Engineer: The target is a DUF4325 domain-containing protein from Burkholderiales: MVNIHIKDLVPSASSYADGEVIFKLISEKVAAGEDVVVSFKEIPATPSAFINSAFVRLLEVTSIQNIQQHLKIVDSTKFINDLIKSRLLFASTRH

The starting design is a 94-residue minibinder: SKFSKLARALMKAIRVAEKSKNPELKKAAKKFRKKFKSIDFDDDESEESKKTAKEILSFMMKIIKKAATAKDKKAQRRYLRKLRQLALLEKLFN

Folding the sequences together gives this model.
């Protein structure tokens, strides 16, 4: 099990490039079925660009089922949870 | 409010889906009915958070309605796959 604290790695969590840092750390682990916990502690909000590159991009390399089974988001605000849900929903149901 | 109108429309679509002959659709509809907590925004919500939640609810309603009224098995399977994806998204945070 891997624990990622976003604040320690990309303190502003504000750009597509910031999200790519997170994606590179978690993508292969989640795709291989290793459990990953990502914490939004001390990050009350983040833009869609960050969510898209960090989490939505996982759909390029693995299934939503595998993401649900092996990725957990913790310490996040309701706003961040809804944003992640919205972006994954739109990406996964396009068409 | 606009939000409660949308929530009522979603519940109506869920009730229609619960009457479907398709067992997977009936099961999904019951699950969504039980997990329908996004109506409860009113205490600590920013306007941006409310907007995002409304987008999710509107999309859920559209997919449930299409699955419940699909005219053939191929179309219904497509919409059921989308409903399974919606259910999985909630698991990220539970």
């Amino acid at each position: 099990m891997v624990n990622i604290h976003i604040k320690d790695l990309v303190p502003s969590a504000s750009s597509y490039a910031d999200g790519e840092v997170i994606f590179k750390l978690i993508s292969e682990k989640v795709a291989a079925g290793e459990d990953v916990v990502v914490s939004f502690k001390e990050i009350p909000a983040t833009p869609s660009a960050f969510i898209n590159s960090a989490f939505v991009r996982l759909l390029e390399v693995t299934s939503i089922q595998n993401i649900q089974q092996h990725l957990k988001i913790v310490d996040s605000t309701k706003f961040i949870n809804d944003l992640i849900k919205s972006r994954l929903l739109f990406a996964s149901t396009r068409h | 409010s606009k939000f409660s109108k949308l929530a009522r429309a979603l519940m109506k679509a869920i009730r229609v889906a619960e009457k479907s002959k398709n067992p997977e659709l009936k099961k999904a509809a019951k699950k969504f009915r039980k997990k329908f907590k996004s109506i409860d925004f009113d205490d600590d919500e920013s306007e941006e958070s409310k907007k995002t939640a409304k987008e999710i609810l509107s999309f859920m309603m559209k997919i449930i309605k299409k699955a419940a009224t699909a005219k053939d098995k191929k179309a219904q399977r497509r919409y059921l796959r989308k409903l399974r994806q919606l259910a999985l998204l909630e698991k990220l945070f539970n």

Where is the site?

Analyst: It is mostly helical, spanning target Ile64 to Thr93, with Leu71 and Ile73 contributed by strand. Every structure and binding effect here comes from a model, and none is an experimental finding. The starting design has no reliable pose, so its contacts are unknown.

Engineer: It serves as the template, our best design so far. What do the binder mutations Lys82Trp and Leu89Asn do in helix 4?

Analyst: They are predicted to weaken binding. The candidate has no reliable pose either, so contacts cannot say why.

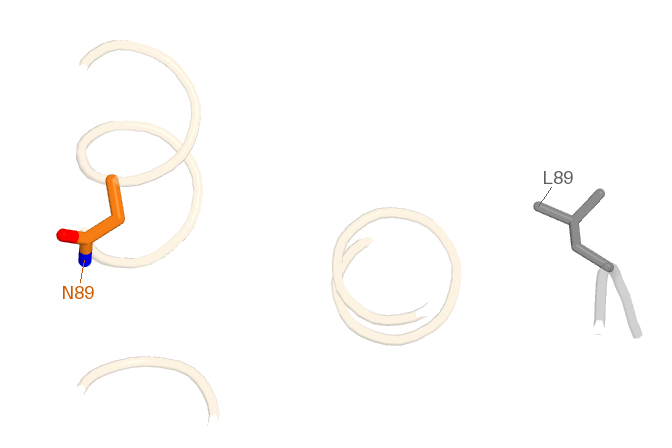
Leu89Asn, with the old binder overlaid on the new pose, shows the old side chain in gray and the new in orange, with no target residue (otherwise blue) close enough to draw. Throughout, dashed lines are the polar contacts of just the one model drawn; the discussion ignores those that don't recur across predictions.

Engineer: And Glu55Asp in helix 3, with Leu92Lys in helix 4?

Analyst: Predicted affinity decreases. One mutation shortens an acid and the other adds positive charge, but no dependable interface emerges.

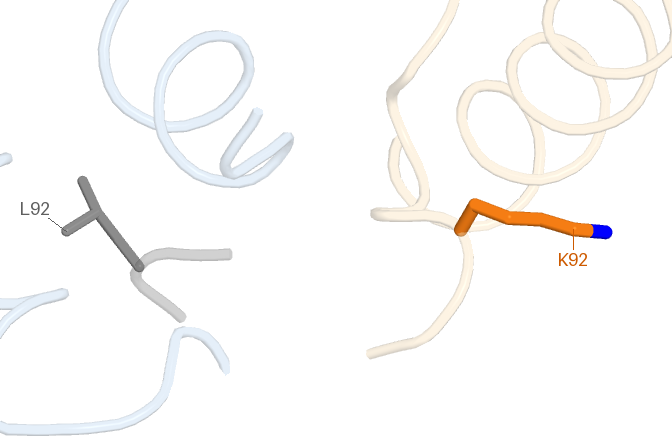
Leu92Lys is overlaid on the new pose, with no target residue in range.

Engineer: What about Ile56Met and Glu90Arg, in those same helices?

Analyst: This candidate is less likely to bind, by the model. With a more flexible side chain and a reversed charge, its placement remains uncertain.

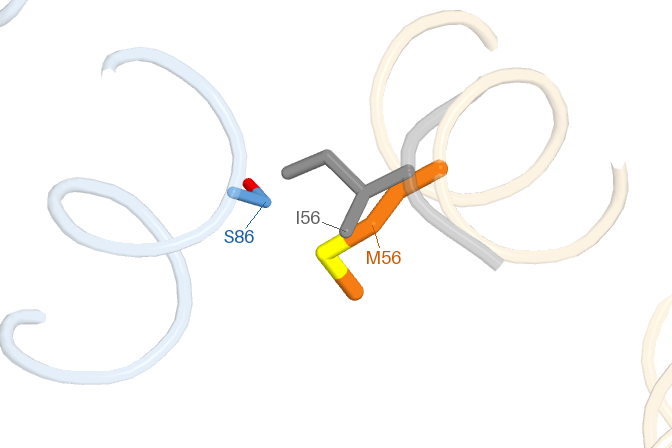
Ile56Met is overlaid on the new pose near target Ser86.

Engineer: How do Ser49Val and Phe59Lys fare, both in helix 3?

Analyst: Predicted affinity is lower. Trading an aromatic ring for a charge could cost packing, but there is no trustworthy pose to check.

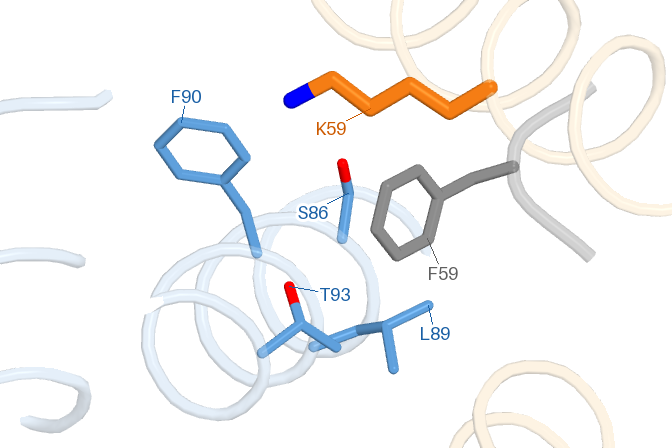
Phe59Lys appears with target Ser86, Leu89, Phe90 and Thr93.

Engineer: Suppose we pair Glu55Arg with Phe93Met, in the binder's tail.

Analyst: That is predicted to diminish binding. The pose is still unresolved, leaving the cause open.

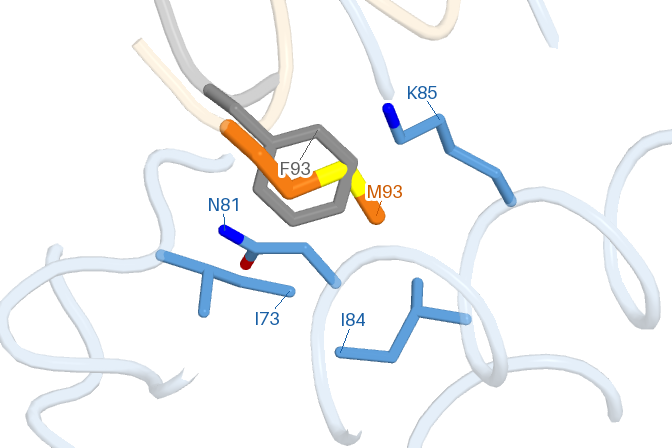
Phe93Met appears with target Ile73, Asn81, Ile84 and Lys85.

Engineer: And Ser49Trp with Phe59Ser?

Analyst: Moving the aromatic bulk along helix 3 lowers predicted affinity, again without a credible pose. The starting design remains the template.

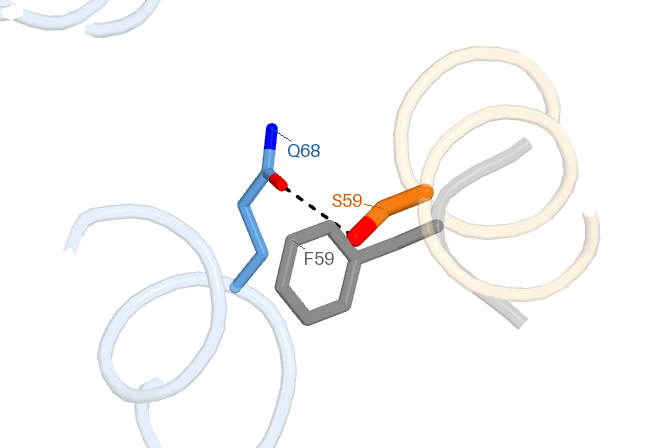
Phe59Ser is overlaid on the new pose near target Gln68.

Engineer: What happens with Leu88Gln and Leu92Asn, in helix 4?

Analyst: Predicted affinity increases greatly, and a reliable pose appears. Both new side chains rest against target Gln68, and Asn92 hydrogen-bonds to its backbone. Amides probably suit this polar spot better than leucines, which cannot make such side-chain bonds. The two mutations share the credit, and this candidate becomes the template.

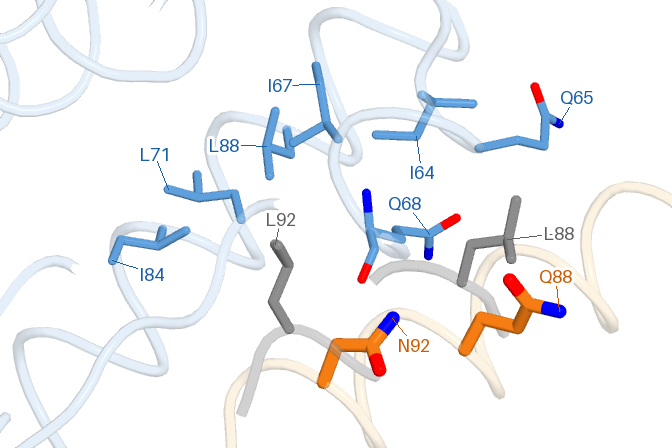
Leu88Gln and Leu92Asn appear with target residues including Ile64, Gln68 and Leu71.

Engineer: From there, what about Phe41Tyr and Asn94Arg? In the template, loop residue Phe41 grazes target Lys78, and Asn94 brushes target Asn81 and Lys85.

Analyst: They are predicted to weaken binding. Tyr41 makes no lasting contact, and Arg94 only skims target Asn81. Arginine may be unwelcome near target Lys85, though such faint contacts explain little.

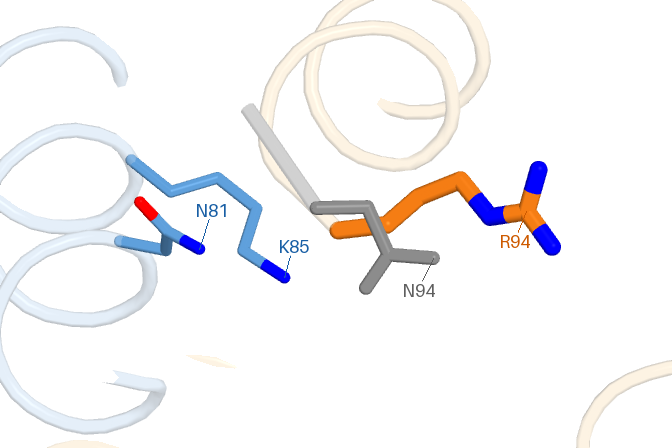
Asn94Arg appears with target Asn81 and Lys85.

Engineer: Consider Thr52Asp and Phe93Glu. Thr52, in helix 3, lies against target Asp82 and Leu83, while Phe93 nestles among target Ile73, Ile84, Lys85 and Leu88.

Analyst: Predicted affinity is far lower, and the pose becomes unreliable. One new acid would face target Asp82 and the other a largely hydrophobic pocket, so either could be responsible.

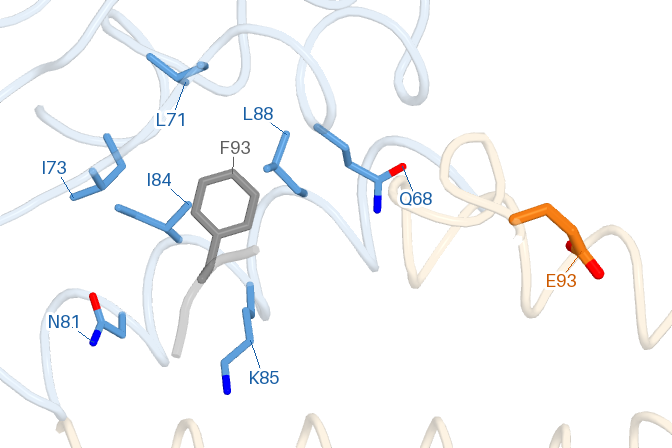
Phe93Glu is overlaid on the template's pose among target residues including Ile73, Ile84, Lys85 and Leu88.

Engineer: What does Ile56Leu do alone? The isoleucine contacts target Asp82, Lys85 and Ser86.

Analyst: It is predicted to boost binding, and it joins the template. Leu56 keeps target Asp82 and Lys85 but leaves Ser86. Elsewhere, binder Ile63 gains packing with target Leu89, and binder Phe93 with target Gln68. Leucine branches farther from the backbone and favors helices, which may let the binder settle more snugly.

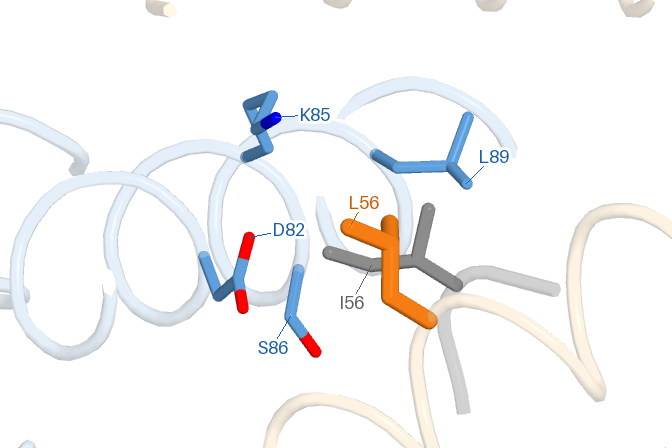
Ile56Leu appears with target Asp82, Lys85, Ser86 and Leu89.

Engineer: And Glu45Tyr, where the loop glutamate forms a salt bridge with target Lys78?

Analyst: Predicted affinity decreases sharply. Tyr45 lies against that lysine and hydrogen-bonds to it, and binder Asn92 picks up its bond to the backbone of target Gln68 again. These apparently cannot replace the charge pairing, so the template keeps Glu45.

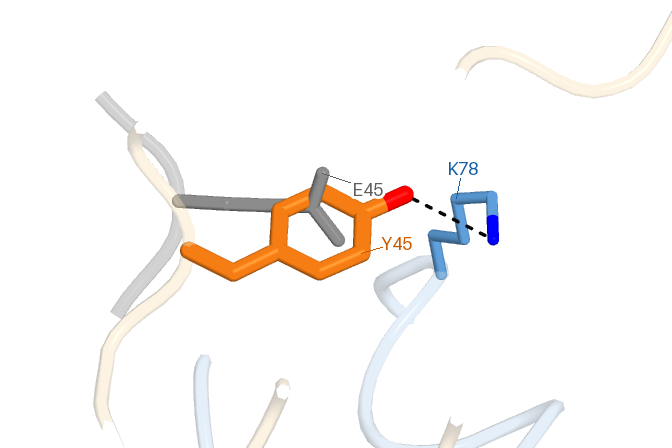
Glu45Tyr appears with target Lys78.

Engineer: How about Leu86Lys with Leu89Pro? Binder Leu86 just brushes target Leu89, while binder Leu89 sits against target Gln68, Leu88 and Leu89.

Analyst: The candidate is much less likely to bind, by the model, and has no dependable pose. Proline probably disrupts helix 4, and lysine brings charge to a hydrophobic patch. Their effects cannot be separated.

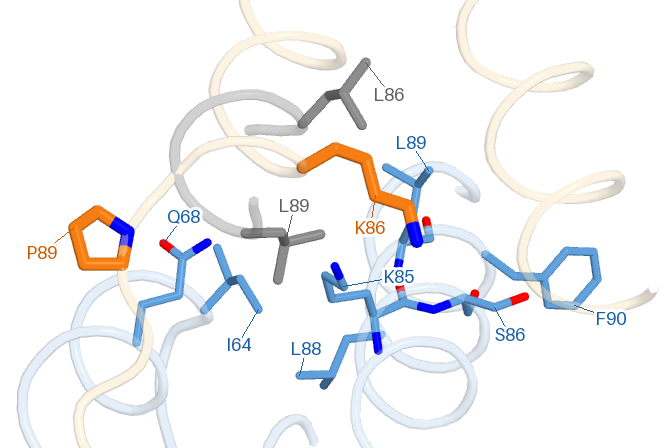
Leu86Lys and Leu89Pro are overlaid on the template's pose near target residues including Gln68, Leu88 and Leu89.

Engineer: Take Thr52Asn with Ile63Leu. Thr52 now touches target Phe79, Asp82 and Leu83, and Ile63, also in helix 3, meets target Leu89.

Analyst: Together they are predicted to diminish binding markedly. Asn52 retains target Asp82 and Leu83 but loses Phe79, Leu63 has no stable contact, and binder Phe93 slips off target Gln68. Lost packing at both mutated positions is a plausible cause.

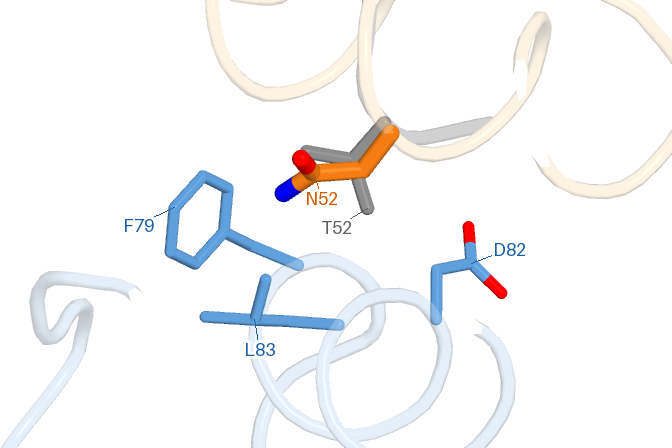
Thr52Asn appears with target Phe79, Asp82 and Leu83.

Engineer: What of Gln85Ser and Gln88Asn, in helix 4? Gln85 lightly touches target Ile64, Gln68, Ser92 and Thr93, and Gln88 leans on target Gln68.

Analyst: Predicted affinity is much lower. Ser85 merely grazes target Ile64, Gln65 and Leu89, and Asn88 hardly reaches target Gln68. Binder Phe59 gains packing and Asn92 gains hydrogen bonds, but Ile63 loses target Leu89, while Phe93 loses target Gln68 and its backbone bond to target Lys85. The shorter side chains may let the binder shift into a poorer fit.

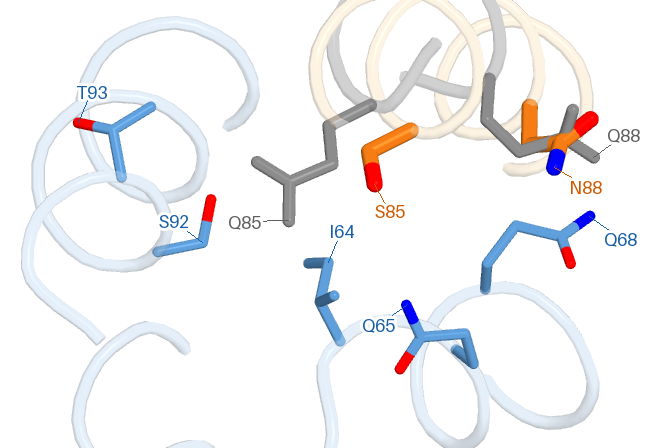
Gln85Ser and Gln88Asn appear with target Ile64, Gln65, Gln68, Ser92 and Thr93.

Engineer: And Phe93Tyr with Asn94Phe? Phe93 is surrounded by target Gln68, Leu71, Ile73, Ile84, Lys85 and Leu88, with that backbone bond to Lys85. Asn94 only skims target Asn81 and Lys85.

Analyst: They are predicted to weaken binding greatly, leaving no reliable pose. The pocket may not accommodate tyrosine's hydroxyl, or the added terminal ring may interfere.

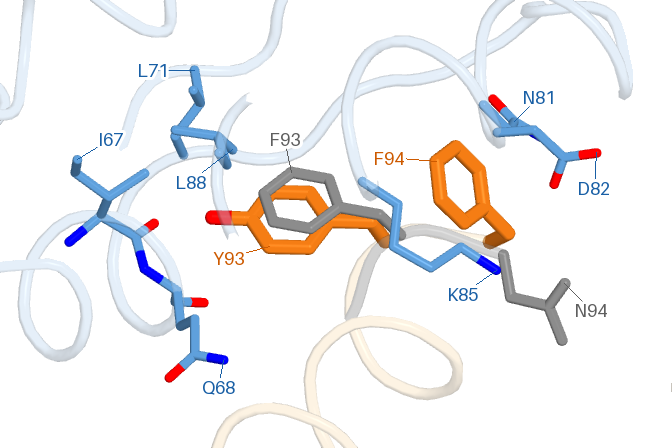
Phe93Tyr and Asn94Phe appear with target residues including Gln68, Leu71, Asn81 and Lys85.

Engineer: What about Glu45Met and Asn92Trp? Glu45 pairs with target Lys78, and Asn92 rests on target Gln68.

Analyst: Predicted affinity drops steeply, and the placement becomes uncertain. Methionine cannot form the salt bridge, and tryptophan may be too bulky for the asparagine's spot.

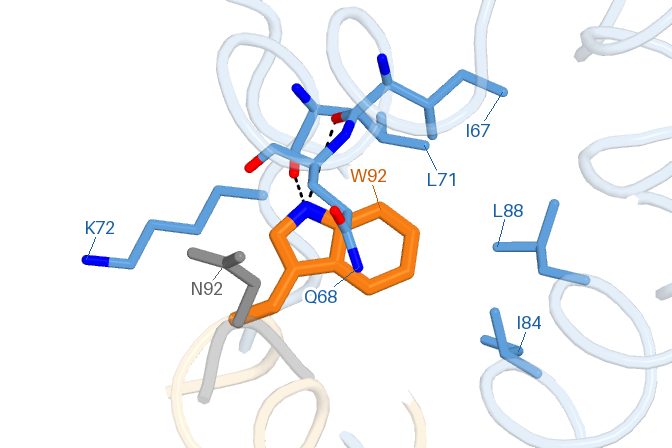
Asn92Trp appears with target residues including Ile67, Gln68 and Leu71.

Engineer: How do Ile39Glu and Gln85Val fare? Ile39, in a loop, has no persistent target contact, and Gln85 has its light touches on target Ile64, Gln68, Ser92 and Thr93.

Analyst: They are predicted to strengthen binding, and both enter the template. Val85 packs against target Ile64 and Thr93, and its backbone hydrogen-bonds to target Gln68. A compact hydrophobic group plausibly fits there better.

Glu39 stays off the target, but its loop's contacts change. Binder Asp44 takes over the bridge to target Lys78 from Glu45, though it also comes near the like charge of target Asp82. Binder Leu56 regains target Ser86, while Asn92 loses its packing against target Gln68. Neither mutation can be credited alone.

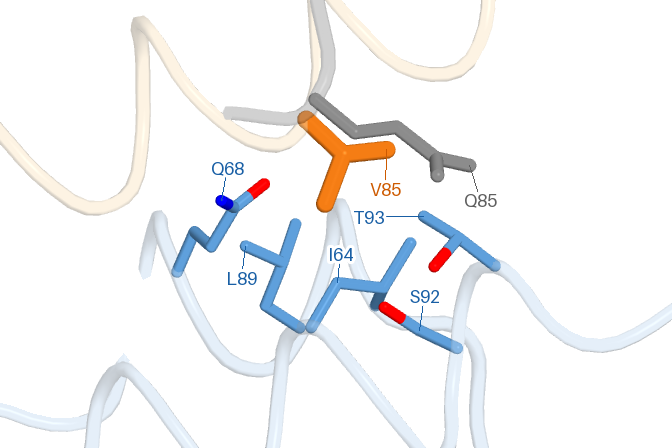
Gln85Val appears with target Ile64, Gln68, Leu89, Ser92 and Thr93.

Engineer: And Thr52Ile, where threonine contacts target Phe79, Asp82 and Leu83?

Analyst: Predicted affinity is far lower. Ile52 keeps target Asp82 and Leu83 but loses Phe79, as asparagine does. Binder Asn92 gains contacts with target Gln68, Leu71 and Ile73. However, binder Val85 loses target Thr93, binder Leu89 loses target Gln68, and binder Phe93 loses its backbone bond to target Lys85. Threonine's small size and mix of hydroxyl and methyl seem to matter for seating the whole interface.

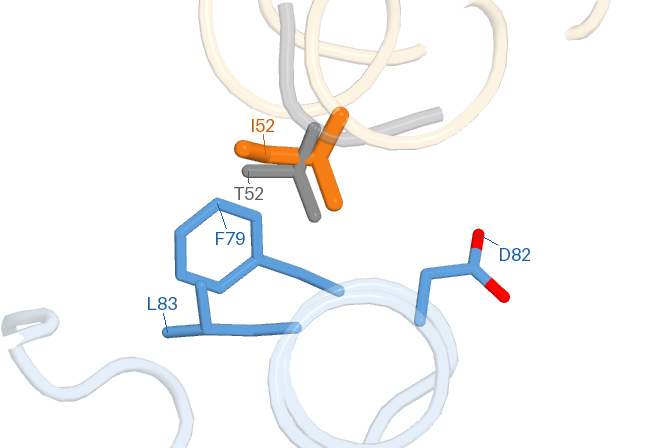
Thr52Ile appears with target Phe79, Asp82 and Leu83.

Engineer: Which design is best overall?

Analyst: The template carrying Ile39Glu, Ile56Leu, Gln85Val, Leu88Gln and Leu92Asn. It has a confidently modelled interface and far higher predicted affinity than the start. Its sequence is: SKFSKLARALMKAIRVAEKSKNPELKKAAKKFRKKFKSEDFDDDESEESKKTAKELLSFMMKIIKKAATAKDKKAQRRYLRKLRVLAQLEKNFN

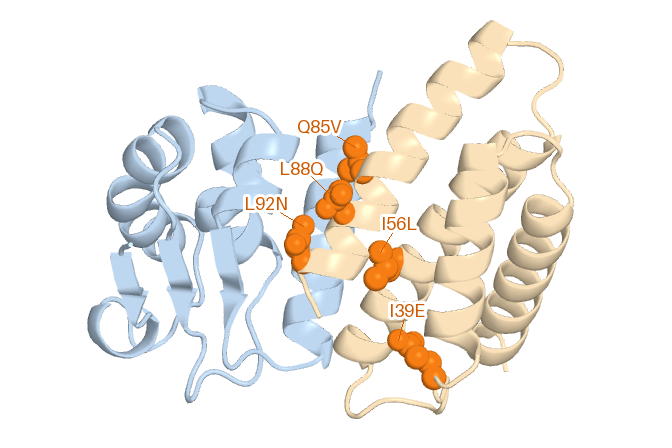
The final complex shows the target in pale blue, the binder in pale orange and the changed side chains as orange spheres.

Engineer: So what does this target want from a binder?

Analyst: The predictions favor a hydrophobic center with well-placed polar edges. Binder Phe93 fills the pocket formed by target Ile73, Ile84, Lys85 and Leu88. Binder Phe59, Ile63, Leu86 and Leu89 gather around target Leu89, while Val85 covers target Ile64 and Thr93. Beside target Gln68, the model prefers the binder's amide pair, Gln88 and Asn92.

Along helix 3, it favors threonine at 52 and leucine at 56, both against target Asp82. It also favors an acid in the binder's loop, at 44 or 45, facing target Lys78. Binder Glu55 and Glu90 add salt bridges to target Arg87 and Lys85.

The clearest things to avoid, since each alone is predicted to weaken binding greatly, are isoleucine at binder position 52 and tyrosine in place of a bridging Glu45. Paired mutations also caution, less conclusively, against proline in helix 4, bulk at 92, shorter polar side chains at 85 and 88, and charge or a hydroxyl at 93.